# Reading the interface of a minibinder against YceD

The target was the large ribosomal RNA subunit accumulation protein YceD from Gammaproteobacteria, and the binder was a three-helix protein of 67 residues. All complexes here were modeled, and every binding outcome is a prediction drawn from them, not a measurement.

Target sequence: MNYSTLSIWQAIEHGYVVENDHLPSKFFPRLEAAVAKVNGDIVLSFRAGLDENQHQSIIGTASVNVDVECQRCLEPFPLEVEVQFRWIPVKSEYEAELVGDDADVIIVEEADPIGFLYHVEDELLMALPIIPYHEDDEPCAGRDFLKNQEHPEEEDKKNPFAILTDLLDQK

Starting design: VRELLRQLIMIVKAFYQQNGSKRAKRLYRELLRLQDEEDAIGEESEEEEEEFEEELRRIVRRFARRQ

This is the structural model for those sequences.
């Protein structure tokens, strides 16, 4: 199997089942750009085919060790990113709306050049902490100065759809 | 336009991480794809920048209709 050319529909057609396949980080350039360092391989497992409800699906896990820059002290620290995914691929926005918001629907048009690993990379990027900090029990130079400085902007409570509208109006 | 897209990606990611909204996850994917397309260009002509902004607006309108 050649991951660089693998598509979601191709994986489903062939019914691939993969356990603990190790992929070099060069297949994930957006991940490499988003972290300070990727430590070793991405480990991928997935099963493509029909799920228990007879829906076409891809179910799997991916994991990787990375260094991310602590936003308190600006020194990198290691982090393991691990994701589980269950994708229901569809061919159009119309089909995605029919499935609704309950499932993780991915719109993949028949001629879409977006490959399988691009979607795995999306999952890994989505799991990265927005503001990484060292754990409380780890050495961190910034902790002595700024321990009372929290930014729970993740309570950034703002509805992104409303924000999008506001930004468009401002131009 | 790149800075606006970065800000939106962060906001949508925060929202998704907070509540698990699949709709937010789909928007996040669309924004990441657009970001990747822009990054592949490098330097943009004025016409390319307008196309990019128009695509961003199309994405936004599609997701805003739900509300």
């Amino acid at each position: 199997m050649n991951y660089s050319t693998l598509s979601i529909w191709q994986a489903i057609e062939h019914g691939y089942v993969v356990e603990n396949d190790h992929l070099p980080s060069k297949f994930f350039p957006r991940l490499e750009a988003a972290v300070a360092k990727v430590n070793g391989d991405i480990v991928l497992s997935f099963r493509a085919g029909l799920d228990e409800n007879q829906h076409q699906s891809i179910i799997g896990t991916a994991s990787v060790n990375v260094d991310v820059e602590c936003q308190r002290c600006l020194e990198p620290f290691p982090l393991e990113v691990e994701v589980q995914f269950r994708w229901i691929p569809v061919k159009s926005e119309y089909e995605a709306e029919l499935v609704g918001d309950d499932a993780d629907v991915i719109i993949v048009e028949e001629a879409d050049p977006i490959g399988f690993l691009y979607h795995v990379e999306d999952e890994l990027l989505m799991a990265l902490p927005i503001i990484p900090y060292h754990e409380d029990d780890e050495p961190c130079a910034g902790r002595d100065f700024l321990k009372n400085q929290e930014h729970p902007e993740e309570e950034d409570k703002k509805n992104p759809f409303a924000i999008l509208t506001d930004l468009l109006d401002q131009k | 336009v790149r800075e606006l897209l970065r800000q939106l990606i962060m906001i949508v990611k925060a929202f998704y991480q907070q509540n698990g909204s699949k709709r937010a996850k789909r928007l996040y994917r669309e924004l990441l794809r657009l970001q990747d397309e822009e990054d592949a260009i490098g330097e943009e002509s004025e016409e390319e920048e307008e196309e990019f902004e128009e695509e961003l607006r199309r994405i936004v309108r599609r997701f805003a209709r739900r509300q």

Binder helix 1 laid L4, L8, I11 and F15 against the target's hydrophobic stretch from P160 to L167, while K13 and Q17 hydrogen-bonded to the target backbone around L128. Helix 2 paired K25, R26 and R29 with the target's acidic D101, D104 and E123. Helix 3 rested on target F161, L164 and L168.

Each variant was built on the working design, the best so far, and compared with it. Substitutions always refer to the binder and were carried forward only where stated.

## 1. R23L/E51A

With R23L/E51A, the predicted hold on the target was tighter. Position 23 in helix 2 packed on target F161 before and after, and leucine plausibly suits that ring by offering a nonpolar surface without a charge. Position 51 made no steady contact, although its contribution could not be separated. This became the working design.

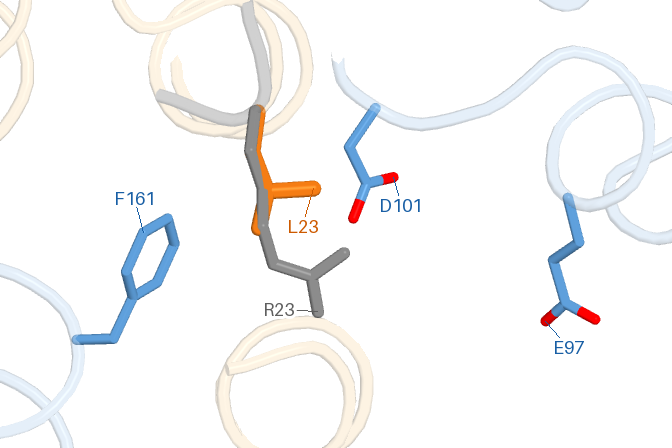
R23L near target E97, D101 and F161, with the old side chain gray, the new one orange and target residues blue. Throughout, dashed lines are the polar contacts of just the one model drawn; a bond that most other predictions lack is treated as absent in the text.

## 2. Q7R/Y28V

The binder bearing Q7R/Y28V was predicted to engage the target more tightly than the working design. Valine kept tyrosine's contact with target M126, so a compact nonpolar residue apparently sufficed in this part of helix 2. Position 7 had no steady partner either way. The contacts did not clearly explain the gain, but both substitutions were carried forward.

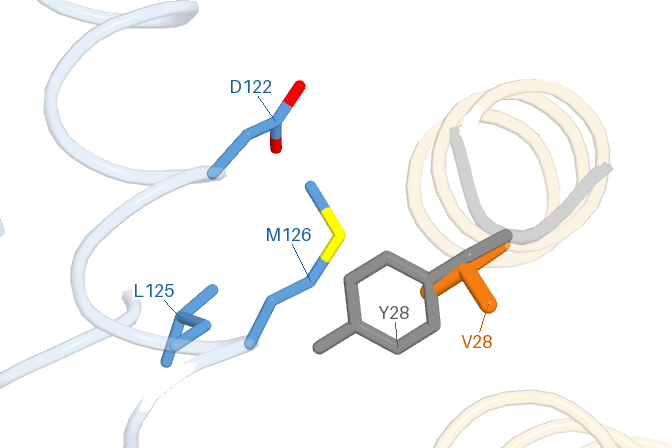
Y28V beside target D122, L125 and M126.

## 3. V12L/L23I/R29H

V12L/L23I/R29H lowered predicted affinity sharply. Binder R29 had formed salt bridges with target D104 and E123, whereas the shorter, mostly neutral histidine only packed on D122 and M126. I23 left target F161 for D101, while L12 added contacts with P160 and F161. The lost charge pairs were a likely cost, though none of the three changes was isolated.

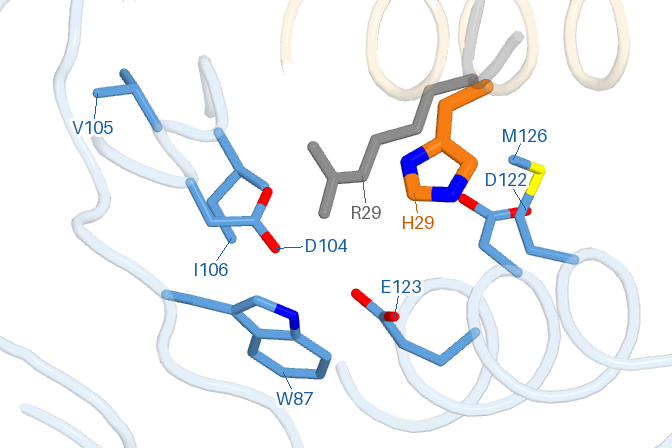
R29H among target D104, I106, D122, E123 and M126.

## 4. K13D/F15W

Under K13D/F15W, the modeled grip was far looser. No reliable binding arrangement emerged, so the new contacts could not be read. Lysine had donated hydrogen bonds to the backbone of target L125 and L128, which aspartate cannot do. Tryptophan may also have been too bulky for phenylalanine's place on target P160.

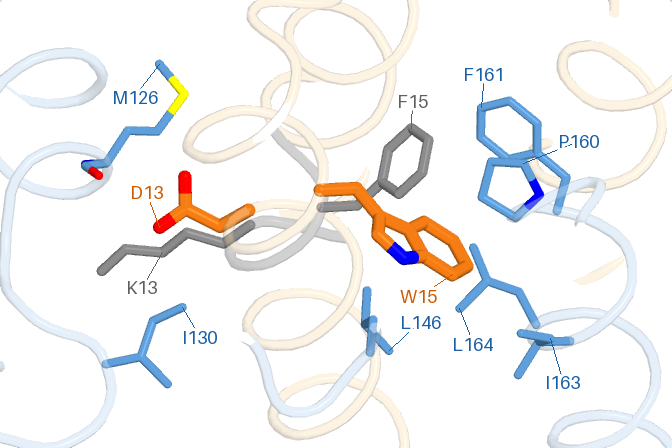
K13D and F15W with target M126, I130, P160 and F161.

## 5. A14R/L32H/V60L

The A14R/L32H/V60L variant was expected to bind less tightly than the working design. R14 packed on target I130, H32 gained a hydrogen bond to target D122, and L60 kept valine's partners, L164 and L168. Elsewhere, binder R66 lost its salt bridge to target E93. Placing polar groups beside nonpolar surface may have cost more than the new contacts returned.

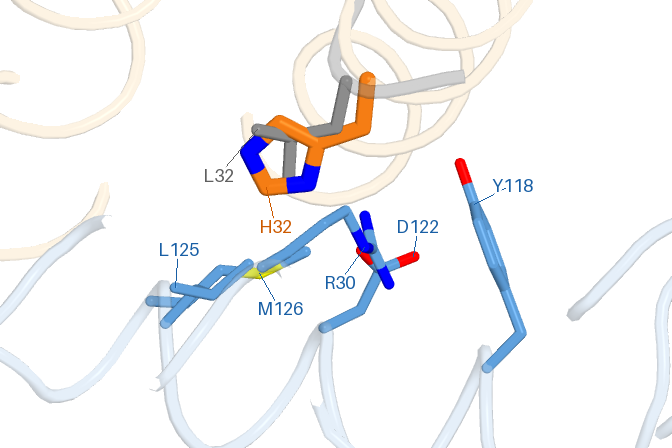
L32H near target Y118, D122, L125 and M126.

## 6. F15H/V60M

F15H/V60M left predicted affinity about unchanged. Histidine still offered a flat ring to target P160, and methionine still packed on target L164 and L168. Both positions seemed to accept a replacement of related shape or character.

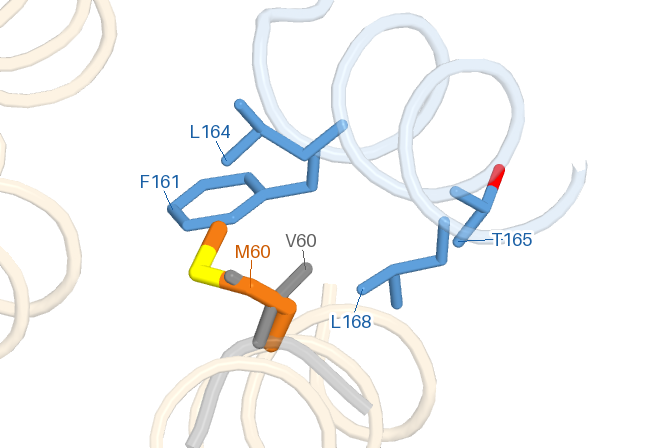
V60M against target L164 and L168.

## 7. L4A/Q18R/Q67L

After L4A/Q18R/Q67L, the computed hold was looser. A4 no longer reached target L168, and R18 found no steady partner. At the binder's C-terminus, leucine kept the packing on target F161 but could not reproduce glutamine's hydrogen bond to N159. Binder L23 also lost F161, so several small losses may have added up.

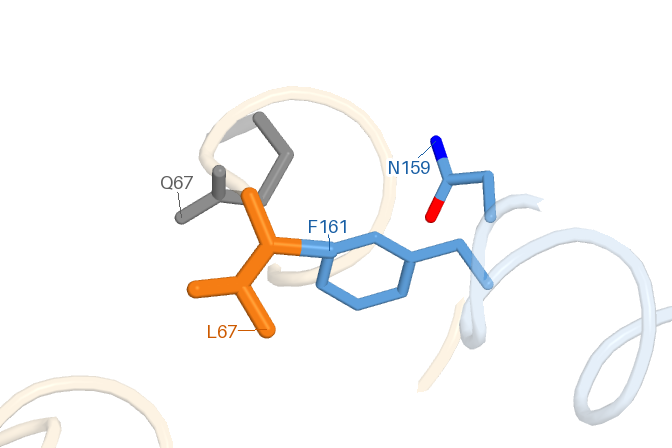
Q67L beside target N159 and F161.

## 8. L23V/R57N

The binder carrying L23V/R57N was predicted to engage about as tightly as the working design. V23 retained target F161 and also met D101. In helix 3, asparagine gave up arginine's salt bridge to target D169 and backbone hydrogen bond to L168, suggesting that these links near the target's tail mattered little.

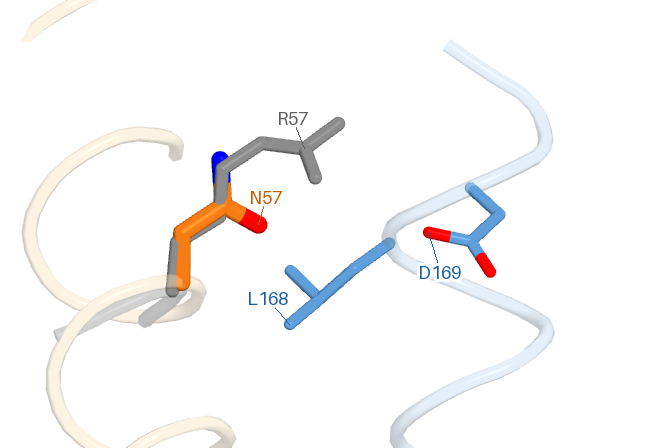
R57N near target L168 and D169.

## 9. L8W/R57F

L8W/R57F had little effect on predicted affinity. Tryptophan extended position 8's contact from target L164 to I163 and L167, while F57 traded arginine's polar links for packing on target L168 and K171. Binder L56 lost L168. More bulk along this helix brought no evident net benefit.

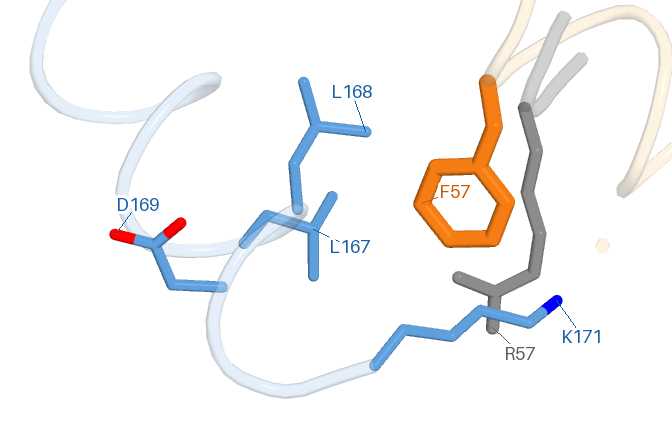
R57F near target L167, L168, D169 and K171.

## 10. K13R/A14P

With K13R/A14P, the modeled hold was much looser. R13 preserved the hydrogen bonds to the backbone of target L125 and L128, but its packing shifted from M126 and I130 to L128. P14 touched target I130. Proline lacks the amide hydrogen a helix needs, so distortion of helix 1 was a plausible cause.

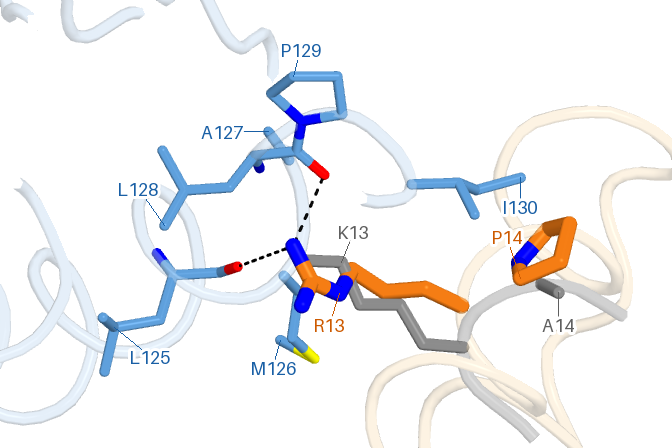
K13R and A14P along target L125 to I130.

## 11. R26V/D36Y/A64L

The R26V/D36Y/A64L variant was expected to bind about as tightly as the working design. V26 lost the salt bridges to target E93 and D101. Y36 packed on target Y118 without aspartate's hydrogen bond, and L64 reached target L164. Either the lost polar contacts were dispensable or the new packing offset them.

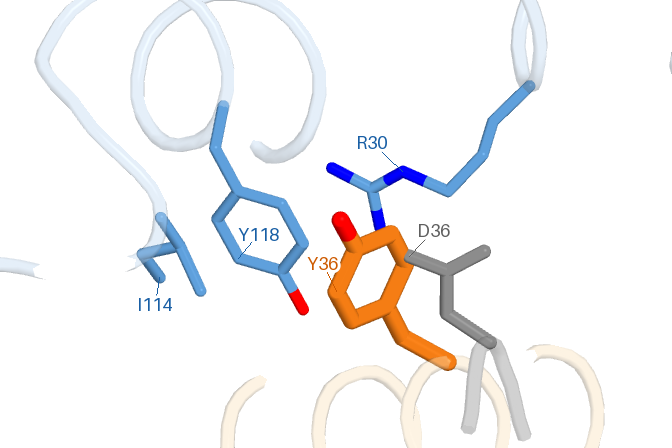
D36Y near target R30, I114 and Y118.

## 12. K25R/R33M

K25R/R33M greatly reduced predicted affinity. R25 kept the salt bridges to target D104 and E123, although it no longer packed on D104. Neutral M33 lost the bridge to target D112 and only grazed I114. That loss could explain the drop, as could a poorer fit of arginine's broad tip at 25.

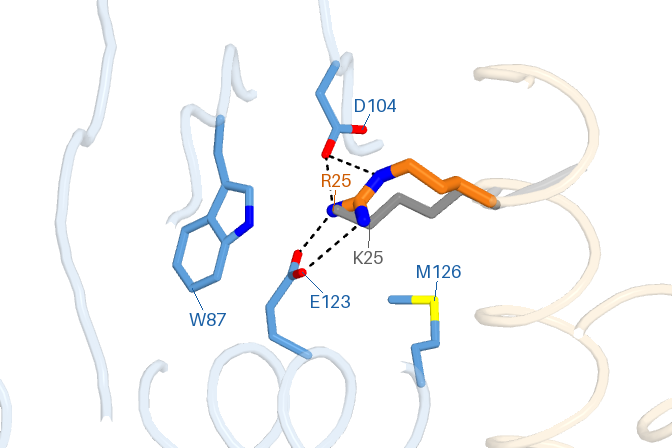
K25R among target W87, D104, E123 and M126.

## 13. L23V/K25N

Under L23V/K25N, the computed grip was far looser. Short, uncharged N25 lost both salt bridges and scarcely reached target M126, and binder R29 also lost target D104. V23 still packed on target F161 and had been tolerated in variant 8, which pointed to the missing lysine as the main cost.

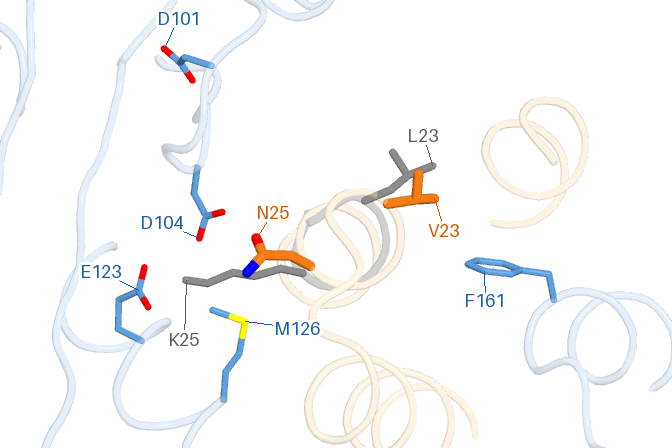
K25N and L23V with target D104, E123, M126 and F161.

## 14. F15E/K25P

The binder bearing F15E/K25P was predicted to engage far less tightly than the working design. P25 touched target M126, but it formed no salt bridges and probably strained helix 2. E15 stayed on target P160, placing a charge where a ring had been. Both changes could have contributed.

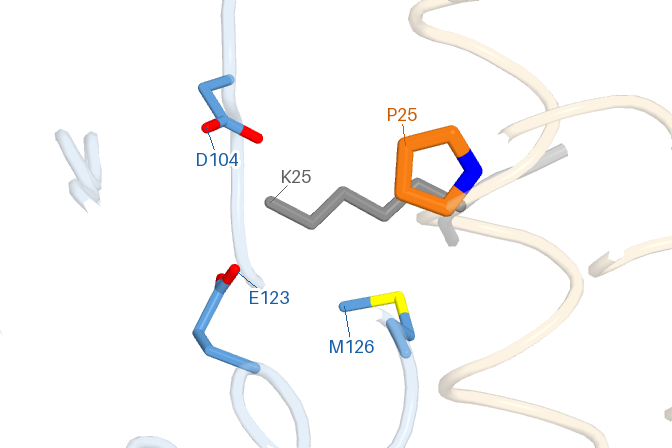
K25P near target D104, E123 and M126.

## 15. L8F/L27P/R66S

L8F/L27P/R66S lowered predicted affinity. F8 spread across target L164, L167 and L168, but P27 lost target F161, as did binder L23. S66 gave up the salt bridges to target E93 and D101. A proline within helix 2 and the lost charge may have outweighed the added packing.

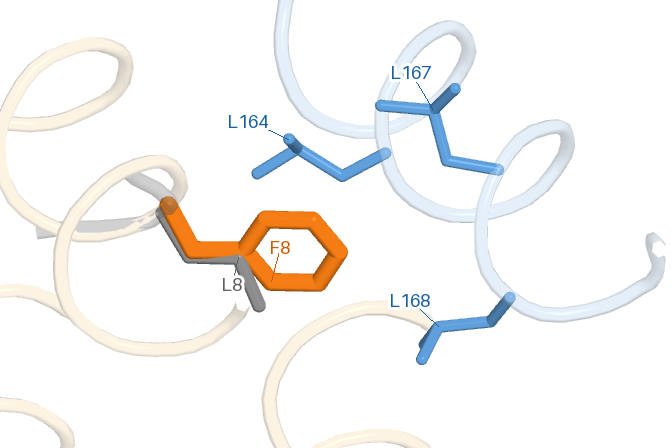
L8F against target L164, L167 and L168.

## 16. K13R/K22L/R66K

With K13R/K22L/R66K, the predicted hold was tighter. R13 kept the backbone hydrogen bonds and the packing on target M126 and I130. L22 lay on target D102 to D104 as lysine had, and K66 retained the bridge to E93 but not D101. Binder A14 gained packing on target I130, and R26 gained hydrogen bonds to the backbone of target G100 and A103, suggesting a closer fit. All three substitutions entered the working design.

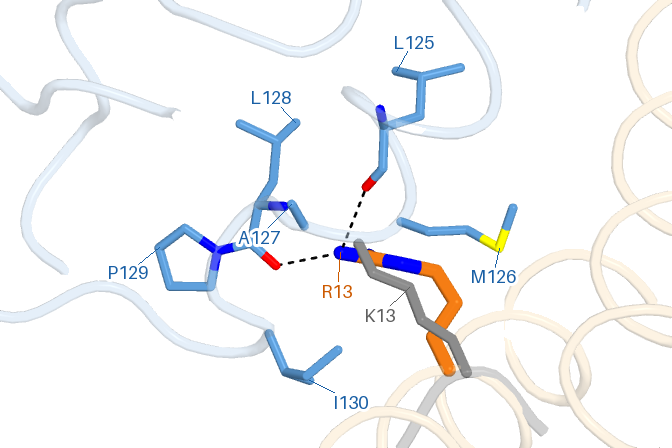
K13R along target L125 to I130.

## 17. R13K/E49D

The R13K/E49D variant was expected to bind less tightly than the new working design. Lysine kept arginine's partners, but binder A14 and Q17 lost their packing on target I130. Since position 49 made no steady contact, arginine probably seated helix 1 better, although an indirect effect of E49D remained possible.

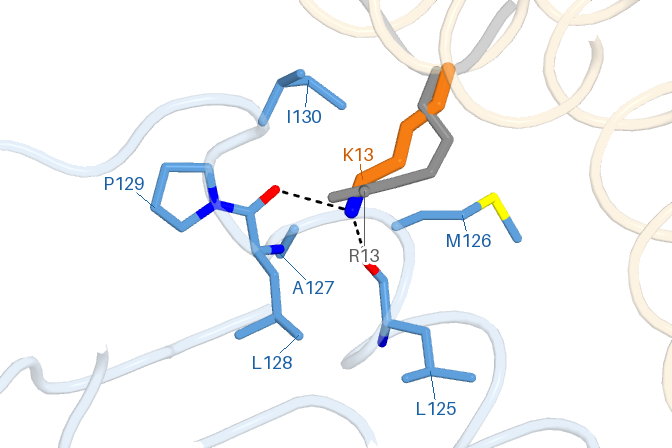
R13K beside target L125, M126, L128 and I130.

## 18. L4M/A14G/R65A

L4M/A14G/R65A kept predicted affinity about the same. M4 packed on target L168 in place of L167, G14 only brushed target I130, and position 65 had no steady partner. Binder L56 and V60 gained packing, which may have offset the lost methyl group at 14.

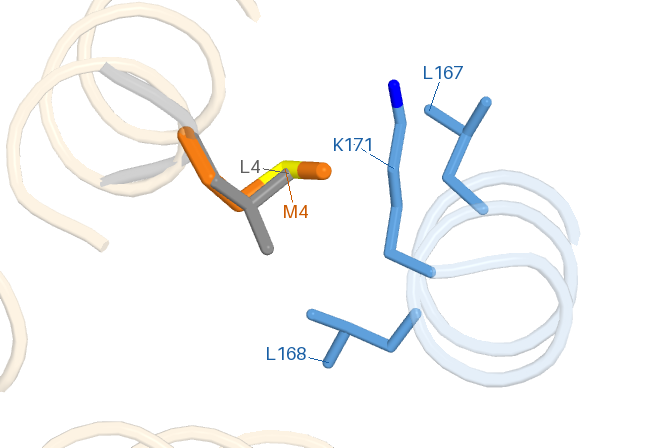
L4M near target L167, L168 and K171.

## 19. V28E/E53Q

After V28E/E53Q, the modeled hold was looser. E28 still touched target M126, but a carboxylate is a poor partner for methionine and may have been repelled by the acidic residues nearby. Binder R13 also lost its hydrogen bond to target L128. Position 53 had made only a glancing contact, making V28E the likelier cause.

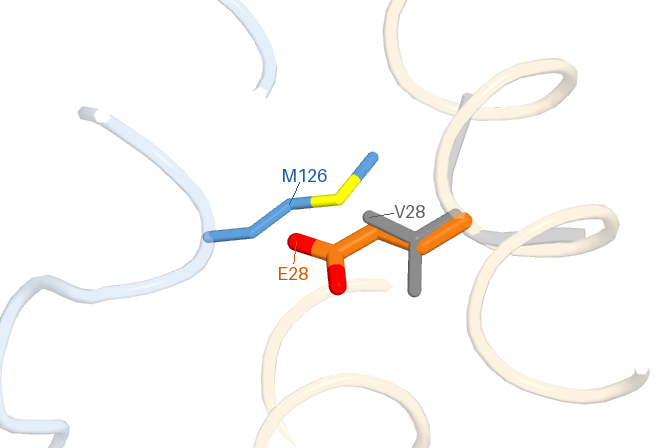
V28E against target M126.

## The final design

Variant 16 was the best overall and was predicted to bind far better than the start, with a confidently modeled interface. It carried Q7R, K13R, K22L, R23L, Y28V, E51A and R66K.

Final design: VRELLRRLIMIVRAFYQQNGSLLAKRLVRELLRLQDEEDAIGEESEEEEEAFEEELRRIVRRFARKQ

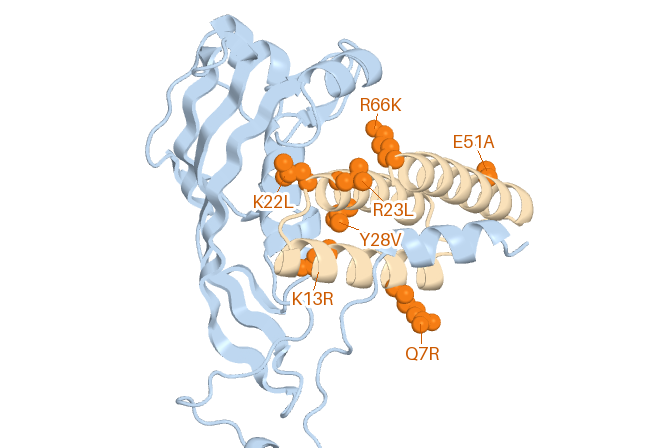
The final complex, with the target pale blue, the binder pale orange and side chains that differ from the start as orange spheres.

## What this target wants

The predictions favor long, positive side chains on helix 2: lysine at 25 and arginine at 29 for target D104 and E123, and arginine at 33 for D112. They also favor a hydrogen-bond donor at 13, probably best arginine, for the backbone of target L125 and L128.

Nonpolar contacts complete the modeled interface, with valine at 28 on target M126, leucine at 23 on F161, a ring at 15 on P160, and hydrophobic residues at 4 and 60 on the helix from L164 to L168. Position 57 appeared permissive.

The predictions argue against proline within the helices, acidic residues at 13, 15 or 28, and removing the charges at 25, 29 or 33. Because substitutions always came in groups, these preferences remain inferences.